# Designing a minibinder for a Methanobrevibacter radical SAM protein

The target was a radical SAM domain-containing protein from Methanobrevibacter, possibly one domain of it, and the binder was a 65-residue miniprotein.

Target sequence: MYKVKFGASPEEHIVEDLEELSSYYPKTLSRIIVANGDPLALSTKRLLKVSELIQKYFPEINTISCQSSIRNLIHKSQDEIDQLAEAKYNDIYIGLESGLPPVLKQMNKGDTQEQEYETLKKLKNAGIRYIALLMGGVGGYDYSNEHVIETAKLLNTYPPKMVSIITTGIVSGTKLDEMAKNGEFK

Starting binder: MKVRYNADDGILDIEMDEDVDFDALLQAAIDYEEDARKSSGNPEERERIFREFEKFVKQLRKPPQ

The two are predicted to dock like this:
């Protein structure tokens, strides 16, 4: 498993990265992690082109893993999310943190409870199972009962395939980076 | 359902293989974090707390419809 750098990189740089990656990994590679920056901030058209390039070098790819915030996904339409799922962007780590508005205000730069429900609904409609990244009781908020209630409502409505609770304040991007470095994705 | 805790990075992973009662799961995770924090410096007690948490979480499921 290897990180592919996206950002605003020209297609030529993406091709260079994929050529280097193909010298280290077999054509039978089935999973790849797209890391660095915020890959789902890119346009859907750009993401579809990146998926096309990845599949050209690794034709057996069935999973492109990436991290996202609610903020970056909320602006994509249902049709766009459906296209991303078909393009193998079907393993999304979402930094939810909480389903409780006061906690979201303290920790997130504008993600709202309504946006969380809307985004997860789009993922469900597209057949994408997500990974919920949550902060544990660290961070000094006083709403632990309400935090549990509202977060549970969200997750019961749109169940994730996995919950990752971060107890040390290590950011969610670090977890995905560690998995990529250790080669745990095949 | 698989439960893993990595003490080096402090990440608790819970993988779903069926519908789960998230009210109970999240409350149990909060309780686990508190108990583990209180037992800092006692490896045997932290192991016991994790095993009890793991056992409880593995038995969770959504109520029948």
């Amino acid at each position: 498993m290897y990180k592919v750098k996206f950002g605003a990189s020209p297609e030529e740089h993406i091709v260079e990265d994929l050529e280097e990656l193909s010298s280290y990994y077999p054509k039978t590679l089935s999973r790849i992690i797209v890391a660095n920056g915020d890959p789902l901030a890119l346009s859907t058209k750009r993401l579809l082109k990146v998926s096309e390039l990845i599949q050209k070098y690794f034709p057996e790819i069935n999973t492109i893993s990436c991290q996202s915030s609610i903020r970056n996904l909320i602006h994509k339409s249902q049709d766009e999310i459906d296209q991303l799922a078909e393009a193998k962007y079907n393993d999304i780590y979402i930094g939810l943190e909480s389903g409780l508005p006061p906690v979201l205000k303290q920790m997130n730069k504008g993600d709202t409870q309504e946006q969380e429900y809307e985004t997860l609904k789009k993922l469900k409609n597209a057949g994408i199972r997500y990974i919920a990244l949550l902060m544990g009781g660290v961070g000094g908020y006083d709403y632990s009962n309400e935090h549990v209630i509202e977060t549970a409502k969200l997750l019961n409505t749109y169940p994730p395939k996995m919950v990752s609770i971060i107890t040390t304040g290590i950011v969610s991007g670090t977890k995905l980076d560690e998995m990529a470095k250790n080669g745990e994705f095949k | 359902m698989k439960v893993r805790y990595n003490a080096d990075d402090g990440i608790l992973d819970i993988e779903m293989d069926e519908d789960v009662d998230f009210d109970a799961l999240l409350q149990a995770a909060i309780d686990y974090e508190e108990d583990a924090r209180k037992s800092s410096g006692n490896p045997e007690e932290r192991e016991r707390i994790f095993r009890e948490f793991e056992k409880f979480v593995k038995q969770l499921r959504k109520p029948p419809q």

The target's site combined an exposed strand edge, around Met162 to Ile166, with a neighboring helical face running from Val148 to Asn156. The starting binder paired its second strand with that edge and laid its first helix against the helical face.

All structures and outcomes here are model predictions, untested by experiment. Each step mutated the parent, meaning the best design up to that point, and was compared with it.

## Step 1. Glu33Gln

The predicted binding outlook for Glu33Gln was positive. In the binder's first helix, Glu33 had touched target Gly136 and Thr167 and hydrogen-bonded to the Gly137 backbone. Gln33 kept only the Thr167 contact, so added contacts cannot explain the gain. A neutral amide may be easier to shield from water here than a carboxylate. This variant became the parent.

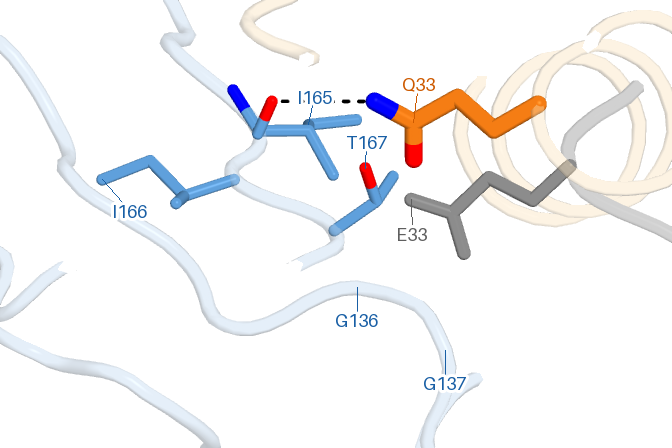
Glu33Gln near target Gly136, Gly137 and Thr167, with the old side chain gray, the new one orange and target residues blue. These views use one predicted model apiece and draw its polar contacts as dashes; the text follows the consensus of the predictions, so the two can differ.

## Step 2. Arg4Lys/Leu12His

In the Arg4Lys/Leu12His variant, the modelled interaction was greatly weakened. Neither residue at position 4 made steady target contact. On the pairing strand, His12 kept the backbone hydrogen bond to target Ile165, but its side chain lay against Thr167, whereas leucine had packed on Ile165. The pose shifted, and binder Phe22 lost its backbone bond to target Asn156. The polar ring was the likelier cause, though it was not isolated.

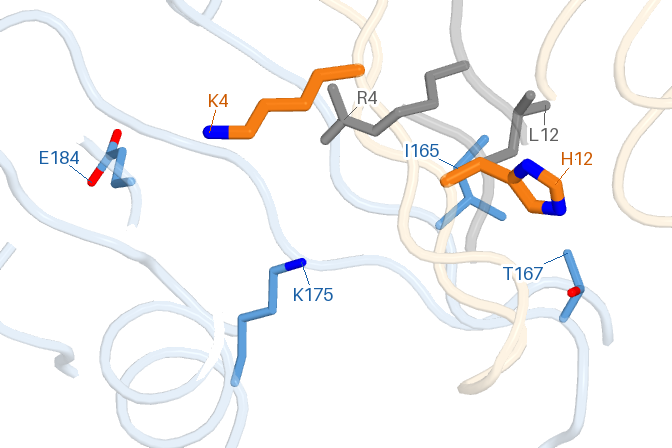
Leu12His and Arg4Lys, with target Ile165, Thr167, Lys175 and Glu184.

## Step 3. Gly10Asp/Asp23Leu

The sequence containing Gly10Asp/Asp23Leu was predicted to bind more tightly. On the strand, Asp10 gave up glycine's hydrogen bonds to target Thr167 and only grazed that region. In the helix, Asp23 had rested on target Ala152, while Leu23 also reached Val148 and Ile149. Covering this nonpolar patch with a hydrocarbon side chain plausibly drove the gain, but neither mutation was tested alone. Both were carried forward.

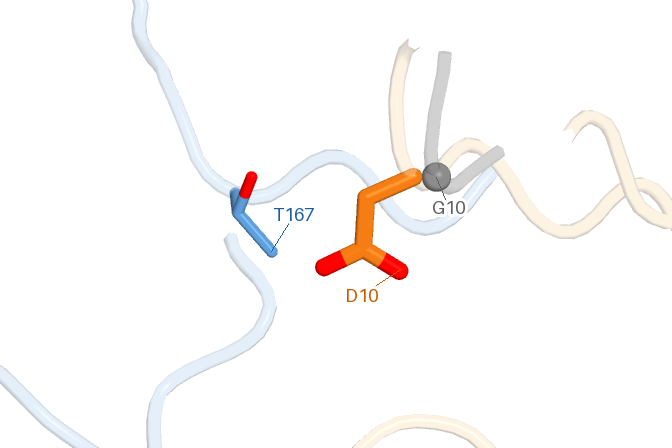
Gly10Asp beside target Thr167.

## Step 4. Ile11Gln/Phe22Met

The Ile11Gln/Phe22Met variant was expected to bind about as well as the parent. Gln11 retained isoleucine's packing on target Ile166 and added a hydrogen bond to Ser164. Met22 preserved the contacts with target Ala152, Leu155 and Asn156, but lost the ring's reach to Pro159, Pro160 and Val163. A flexible nonpolar side chain apparently sufficed there. The parent was retained.

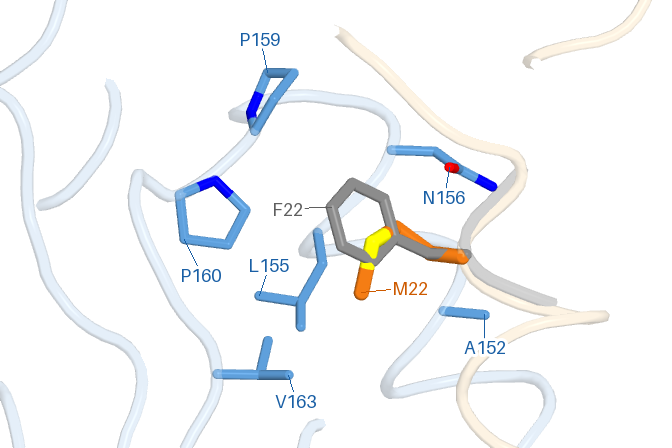
Phe22Met among target Ala152, Leu155, Asn156, Pro159, Pro160 and Val163.

## Step 5. Leu26Trp/Gln33Phe

The prediction for Leu26Trp/Gln33Phe was much poorer binding. Helix residue Leu26 had nestled against target Leu134, Thr151 and Ala152; tryptophan left Ala152 and extended to His147 and Val148. In this parent, Gln33 hydrogen-bonded to the target's Ile165 backbone, which a phenylalanine side chain cannot do, although Phe33 touched Ile165 and Thr167. Crowding, the lost bond or both could have been responsible.

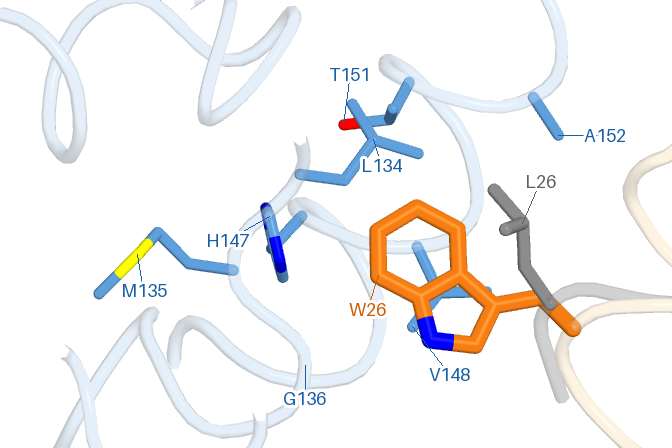
Leu26Trp amid target Leu134, His147, Val148, Thr151 and Ala152.

## Step 6. Leu12Ile/Glu34Gln

For Leu12Ile/Glu34Gln, the computed outlook was negative. Ile12 maintained the backbone pairing with target Ile165 and added contact with Thr167, while helix position 34 had no steady target contact in either form. These contacts did not explain the loss. Isoleucine branches closer to the backbone than leucine and may have fitted less well.

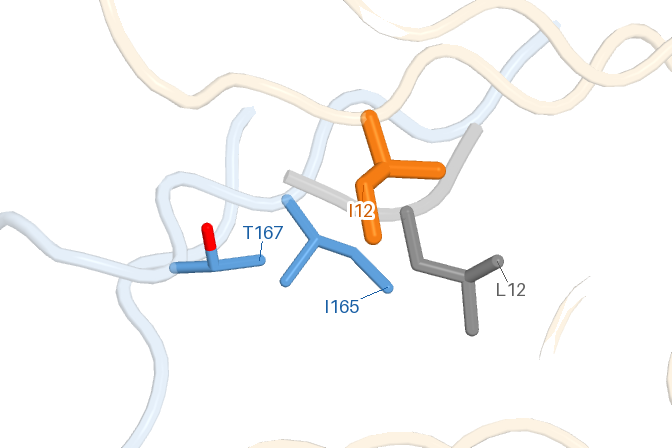
Leu12Ile next to target Ile165 and Thr167.

## Step 7. Leu12Asn/Gln27Leu

With Leu12Asn/Gln27Leu, the predicted interaction was sharply weakened. Asn12 still paired with target Ile165, and helix residue Leu27 settled onto Val148, which glutamine had only brushed. Elsewhere, binder Phe22 lost contact with target Val163. As with histidine, a polar side chain at position 12 accompanied a large loss, suggesting that its surroundings favored hydrocarbon.

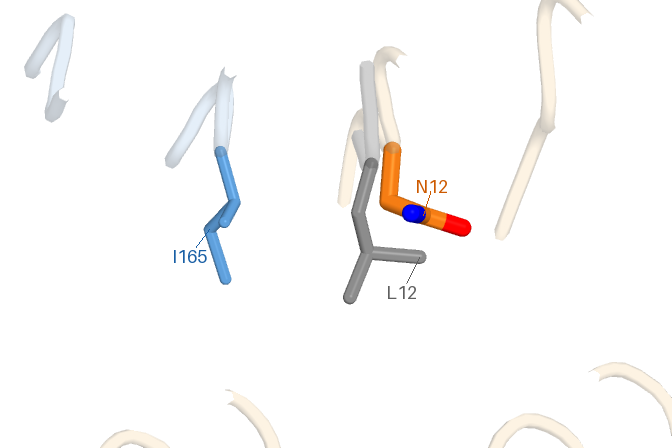
Leu12Asn beside target Ile165.

## Step 8. Asp13Thr/Leu23Trp

The sequence carrying Asp13Thr/Leu23Trp bound more loosely in the model. Thr13 reproduced aspartate's packing on target Met162 and its hydrogen bond to Ser164. Trp23 kept target Ile149 and Ala152 but lost Val148. A new salt bridge from binder Asp9 to target Lys175 did not rescue the variant. The broad ring may have suited the patch less well, though removing the charge at 13 could also have mattered.

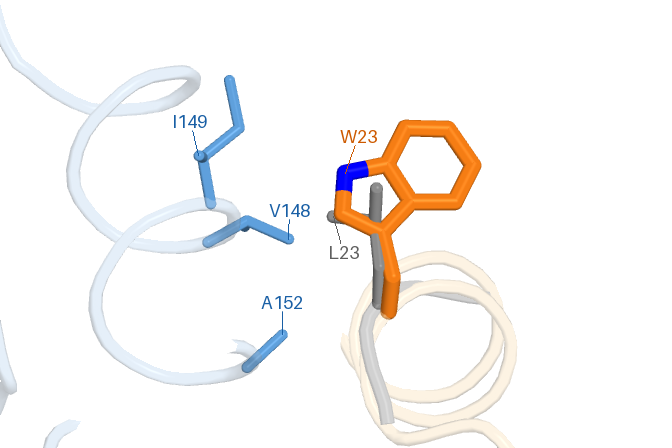
Leu23Trp against target Val148, Ile149 and Ala152.

## Step 9. Phe22Glu/Leu23Ile

The Phe22Glu/Leu23Ile variant was expected to bind far less tightly than the parent. No reliable binding arrangement emerged, so new contacts could not be assigned. Phe22 had occupied a largely nonpolar surface including target Leu155, Pro160 and Val163, with Leu23 covering the adjacent patch. Burying a glutamate there would probably be costly, and isoleucine's lower helix propensity may have contributed.

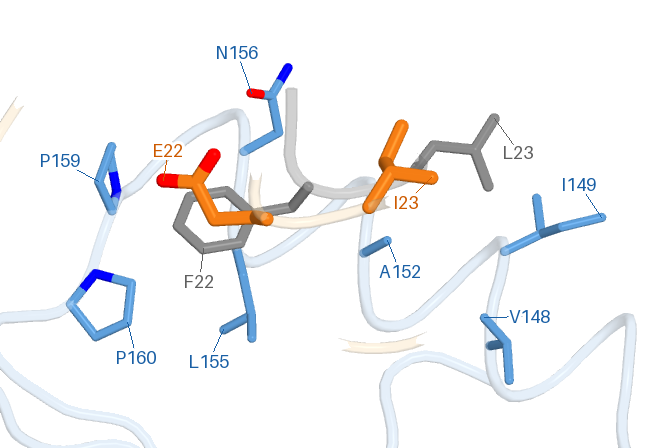
Phe22Glu and Leu23Ile, with target Val148, Ile149, Ala152, Leu155 and Pro160.

## Step 10. Leu26Met/Gln27Met

Leu26Met/Gln27Met came down to poorer predicted binding. Met26 held target Leu134 and Thr151 but lost Ala152, and Met27 skimmed Val148 just as glutamine had. Both tryptophan and methionine at position 26 had thus given up Ala152, hinting that leucine's compact, branched shape matched this spot.

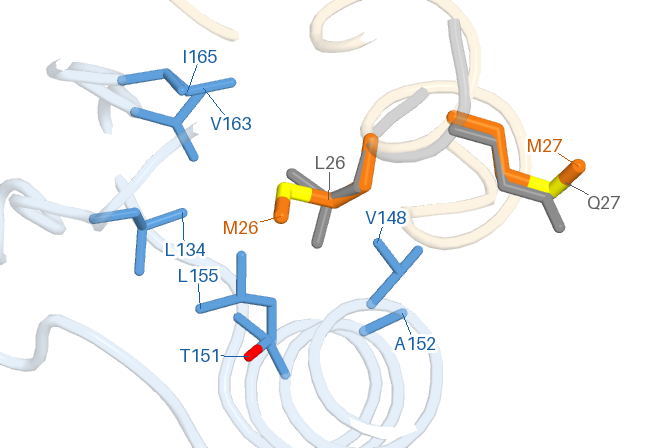
Leu26Met and Gln27Met, with target Leu134, Val148, Thr151 and Ala152.

## Step 11. Gln27Leu/Arg37Tyr

The modelled outlook for Gln27Leu/Arg37Tyr was unfavorable. Leu27 again packed on target Val148. Further along the helix, Arg37 had lightly touched target Thr167, and tyrosine made no steady contact. The contacts offered little explanation, but extra nonpolar packing at position 27 had again failed to secure a gain.

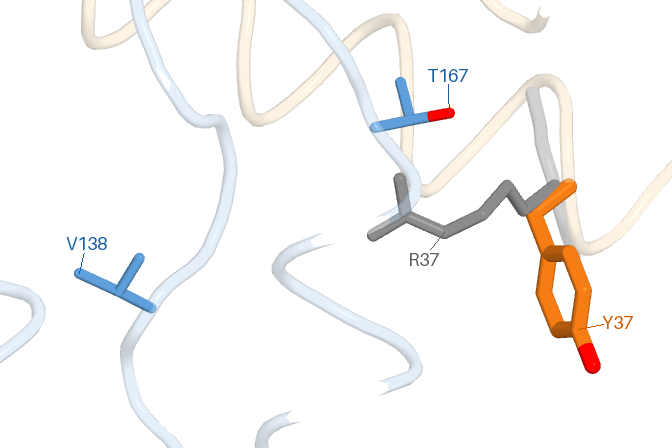
Arg37Tyr, with target Val138 and Thr167.

## Step 12. Leu12Met/Asp21Glu

In the Leu12Met/Asp21Glu variant, the computed interaction was weakened. Met12 preserved the backbone bond to target Ile165. In the loop before the helix, the longer Glu21 hydrogen-bonded to target Asn156, which aspartate had scarcely reached. The contacts did not account for the decline. Still, every replacement of Leu12 had accompanied a loss, smaller with nonpolar residues than with polar ones.

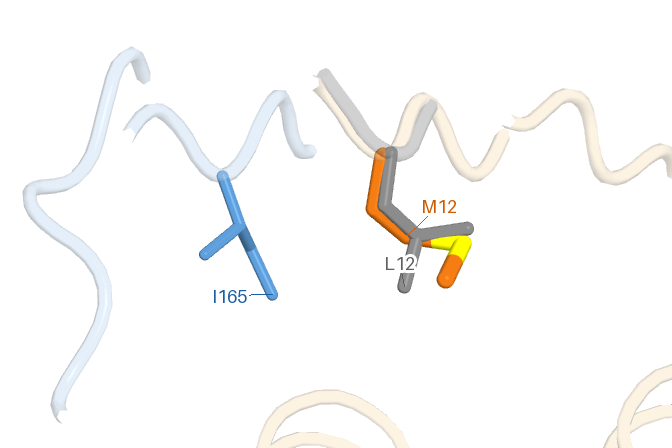
Leu12Met beside target Ile165.

## Step 13. Ile11Gln

The sequence with Ile11Gln alone was predicted to bind about as tightly as the parent. Gln11 again packed on target Ile166 and added a hydrogen bond to Ser164. Such a bond may merely replace one made with water. This result also suggested that Phe22Met had been roughly neutral in step 4.

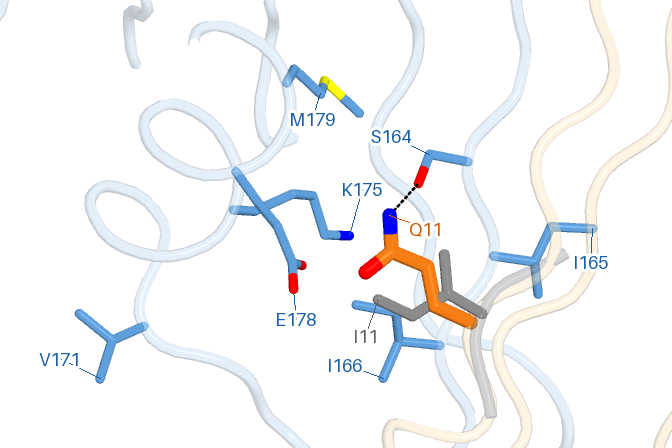
Ile11Gln near target Ser164, Ile166 and Lys175.

## Step 14. Asp10Asn/Gln33Asn

The Asp10Asn/Gln33Asn variant was expected to bind less tightly than the parent. Asn10 restored the hydrogen bonds to target Thr167 once made by glycine. The shorter Asn33 left target Ile165, touching Thr167 and bonding to the Thr168 backbone instead. Glutamine's reach to the strand edge may have been worth more than these new bonds, although the two mutations were not separated.

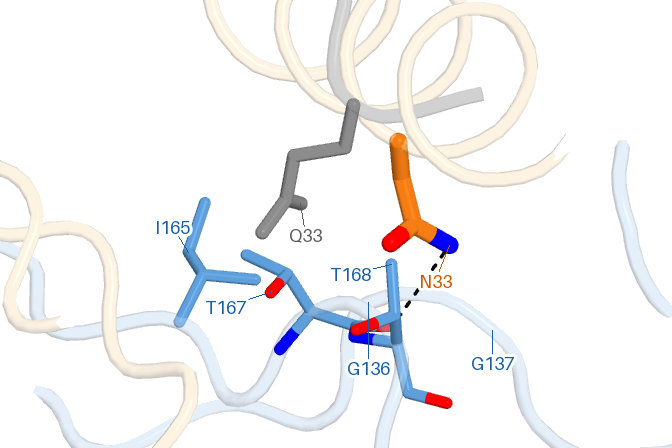
Gln33Asn, with target Ile165, Thr167 and Thr168.

## Step 15. Asp19Pro/Phe22Met

The prediction for Asp19Pro/Phe22Met was improved binding. Loop residue Asp19 had made no steady target contact, whereas Pro19 packed on target Pro159. Met22 again kept Ala152, Leu155 and Asn156 while releasing Pro159, Pro160 and Val163, and binder Pro63 gained contact with target Asn156. Because Phe22Met had seemed neutral, proline probably helped by covering Pro159 and stiffening the loop, though it was never tested alone. This variant became the parent.

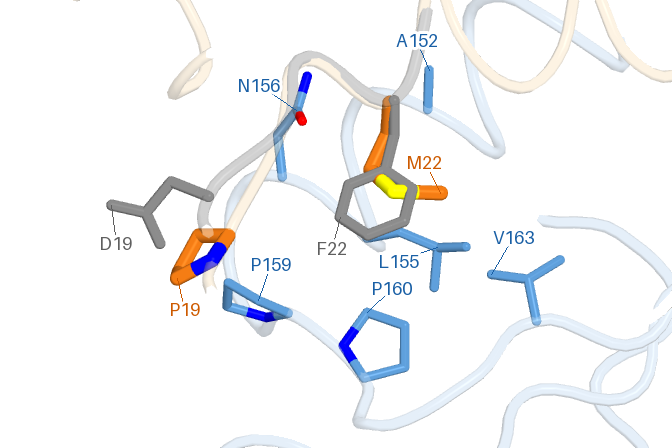
Phe22Met and Asp19Pro, with target Ala152, Leu155, Asn156 and Pro159.

## Step 16. Met16Gln

For Met16Gln, the predicted outlook was negative. Just beyond the binder's pairing strand, Met16 had packed on target Met162 and Val163. Gln16 kept the backbone hydrogen bond to Lys161 but lost both packing contacts, and binder Met22 picking up Val163 did not compensate. Since the two side chains are similar in length, this single mutation pointed to a need for nonpolar character.

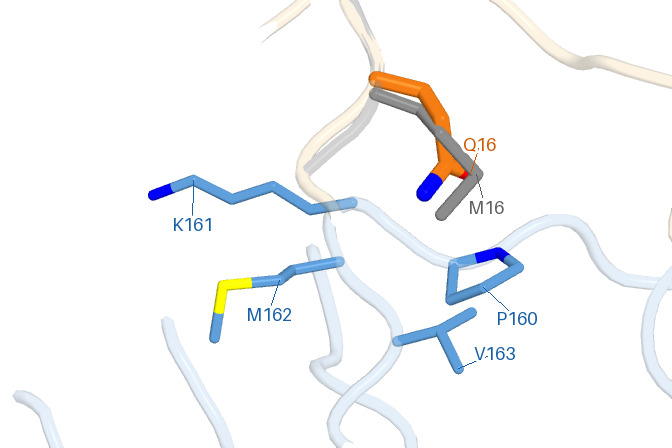
Met16Gln beside target Lys161, Met162 and Val163.

## Step 17. Ile11Gln/Gln59Thr

In the Ile11Gln/Gln59Thr variant, the modelled interaction was essentially preserved. Ile11 had packed on target Ile166 and Ile170; glutamine kept Ile166 and exchanged Ile170 for Lys175. Position 59, in the binder's second helix, had no steady target contact before or after. Neither mutation was carried forward.

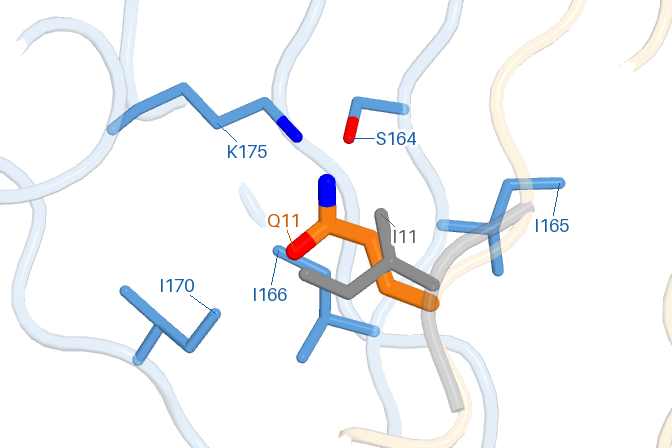
Ile11Gln with target Ile166, Ile170 and Lys175.

## Step 18. Ile11Gln

The sequence containing only Ile11Gln was predicted to bind with about unchanged tightness. Gln11 packed on target Ile166 and gave up Ile170. Across both parents, glutamine's other contacts varied while Ile166 persisted, suggesting that its methylene groups could stand in for isoleucine. The parent was kept.

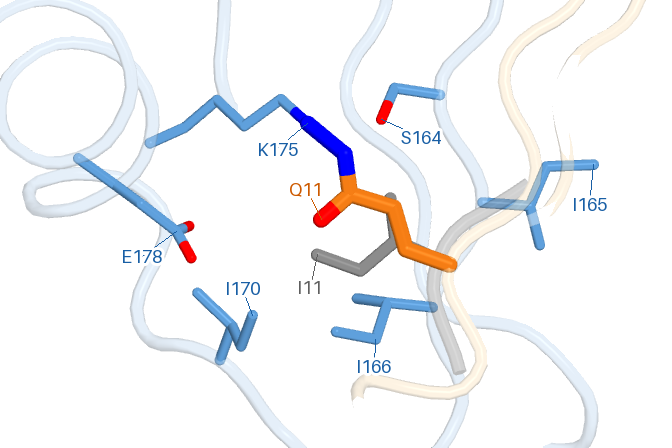
Ile11Gln near target Ser164, Ile166 and Ile170.

## The final design and what the target wants

The best design came from step 15 and carried Gly10Asp/Asp19Pro/Phe22Met/Asp23Leu/Glu33Gln. Its interface was modelled with confidence, and its predicted binding was far better than that of the starting binder.

Final binder: MKVRYNADDDILDIEMDEPVDMLALLQAAIDYQEDARKSSGNPEERERIFREFEKFVKQLRKPPQ

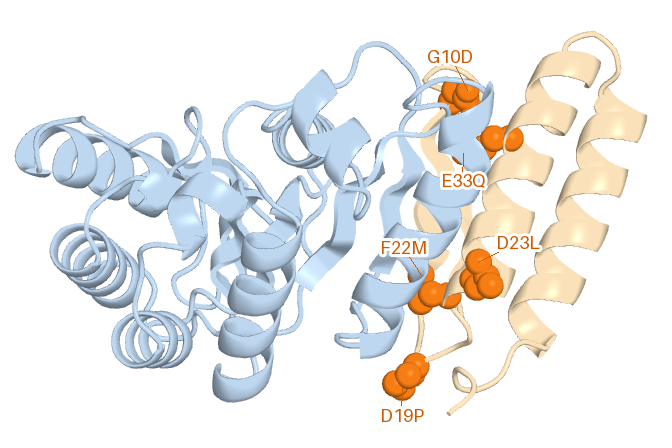
The final complex, with the target pale blue, the binder pale orange and side chains differing from the start as orange spheres.

The predictions favored a strand paired along the target's edge, with backbone hydrogen bonds from binder positions 12, 14 and 16 to target Ile165, Val163 and Lys161. Leucine was preferred at 12 and methionine at 16, while position 11 accepted isoleucine or glutamine against Ile166. Binder Asp13 supplied a hydrogen bond to target Ser164 and a salt bridge to Lys175, and Asp10 bonded to Thr167 in the final model.

On the helical side, the predictions favored well-fitted nonpolar residues: proline at 19 against target Pro159, methionine or phenylalanine at 22 against Leu155, leucine at 23 over Val148, Ile149 and Ala152, and leucine at 26 against Leu134, Thr151 and Ala152. At 33 they favored a neutral glutamine long enough to reach the Ile165 backbone.

They argued against polar side chains at 12 and 16, a negative charge at 22, and bulky rings at 23, 26 and 33. Of these warnings, only the one at position 16 rested on a single mutation; the others were inferred from pairs.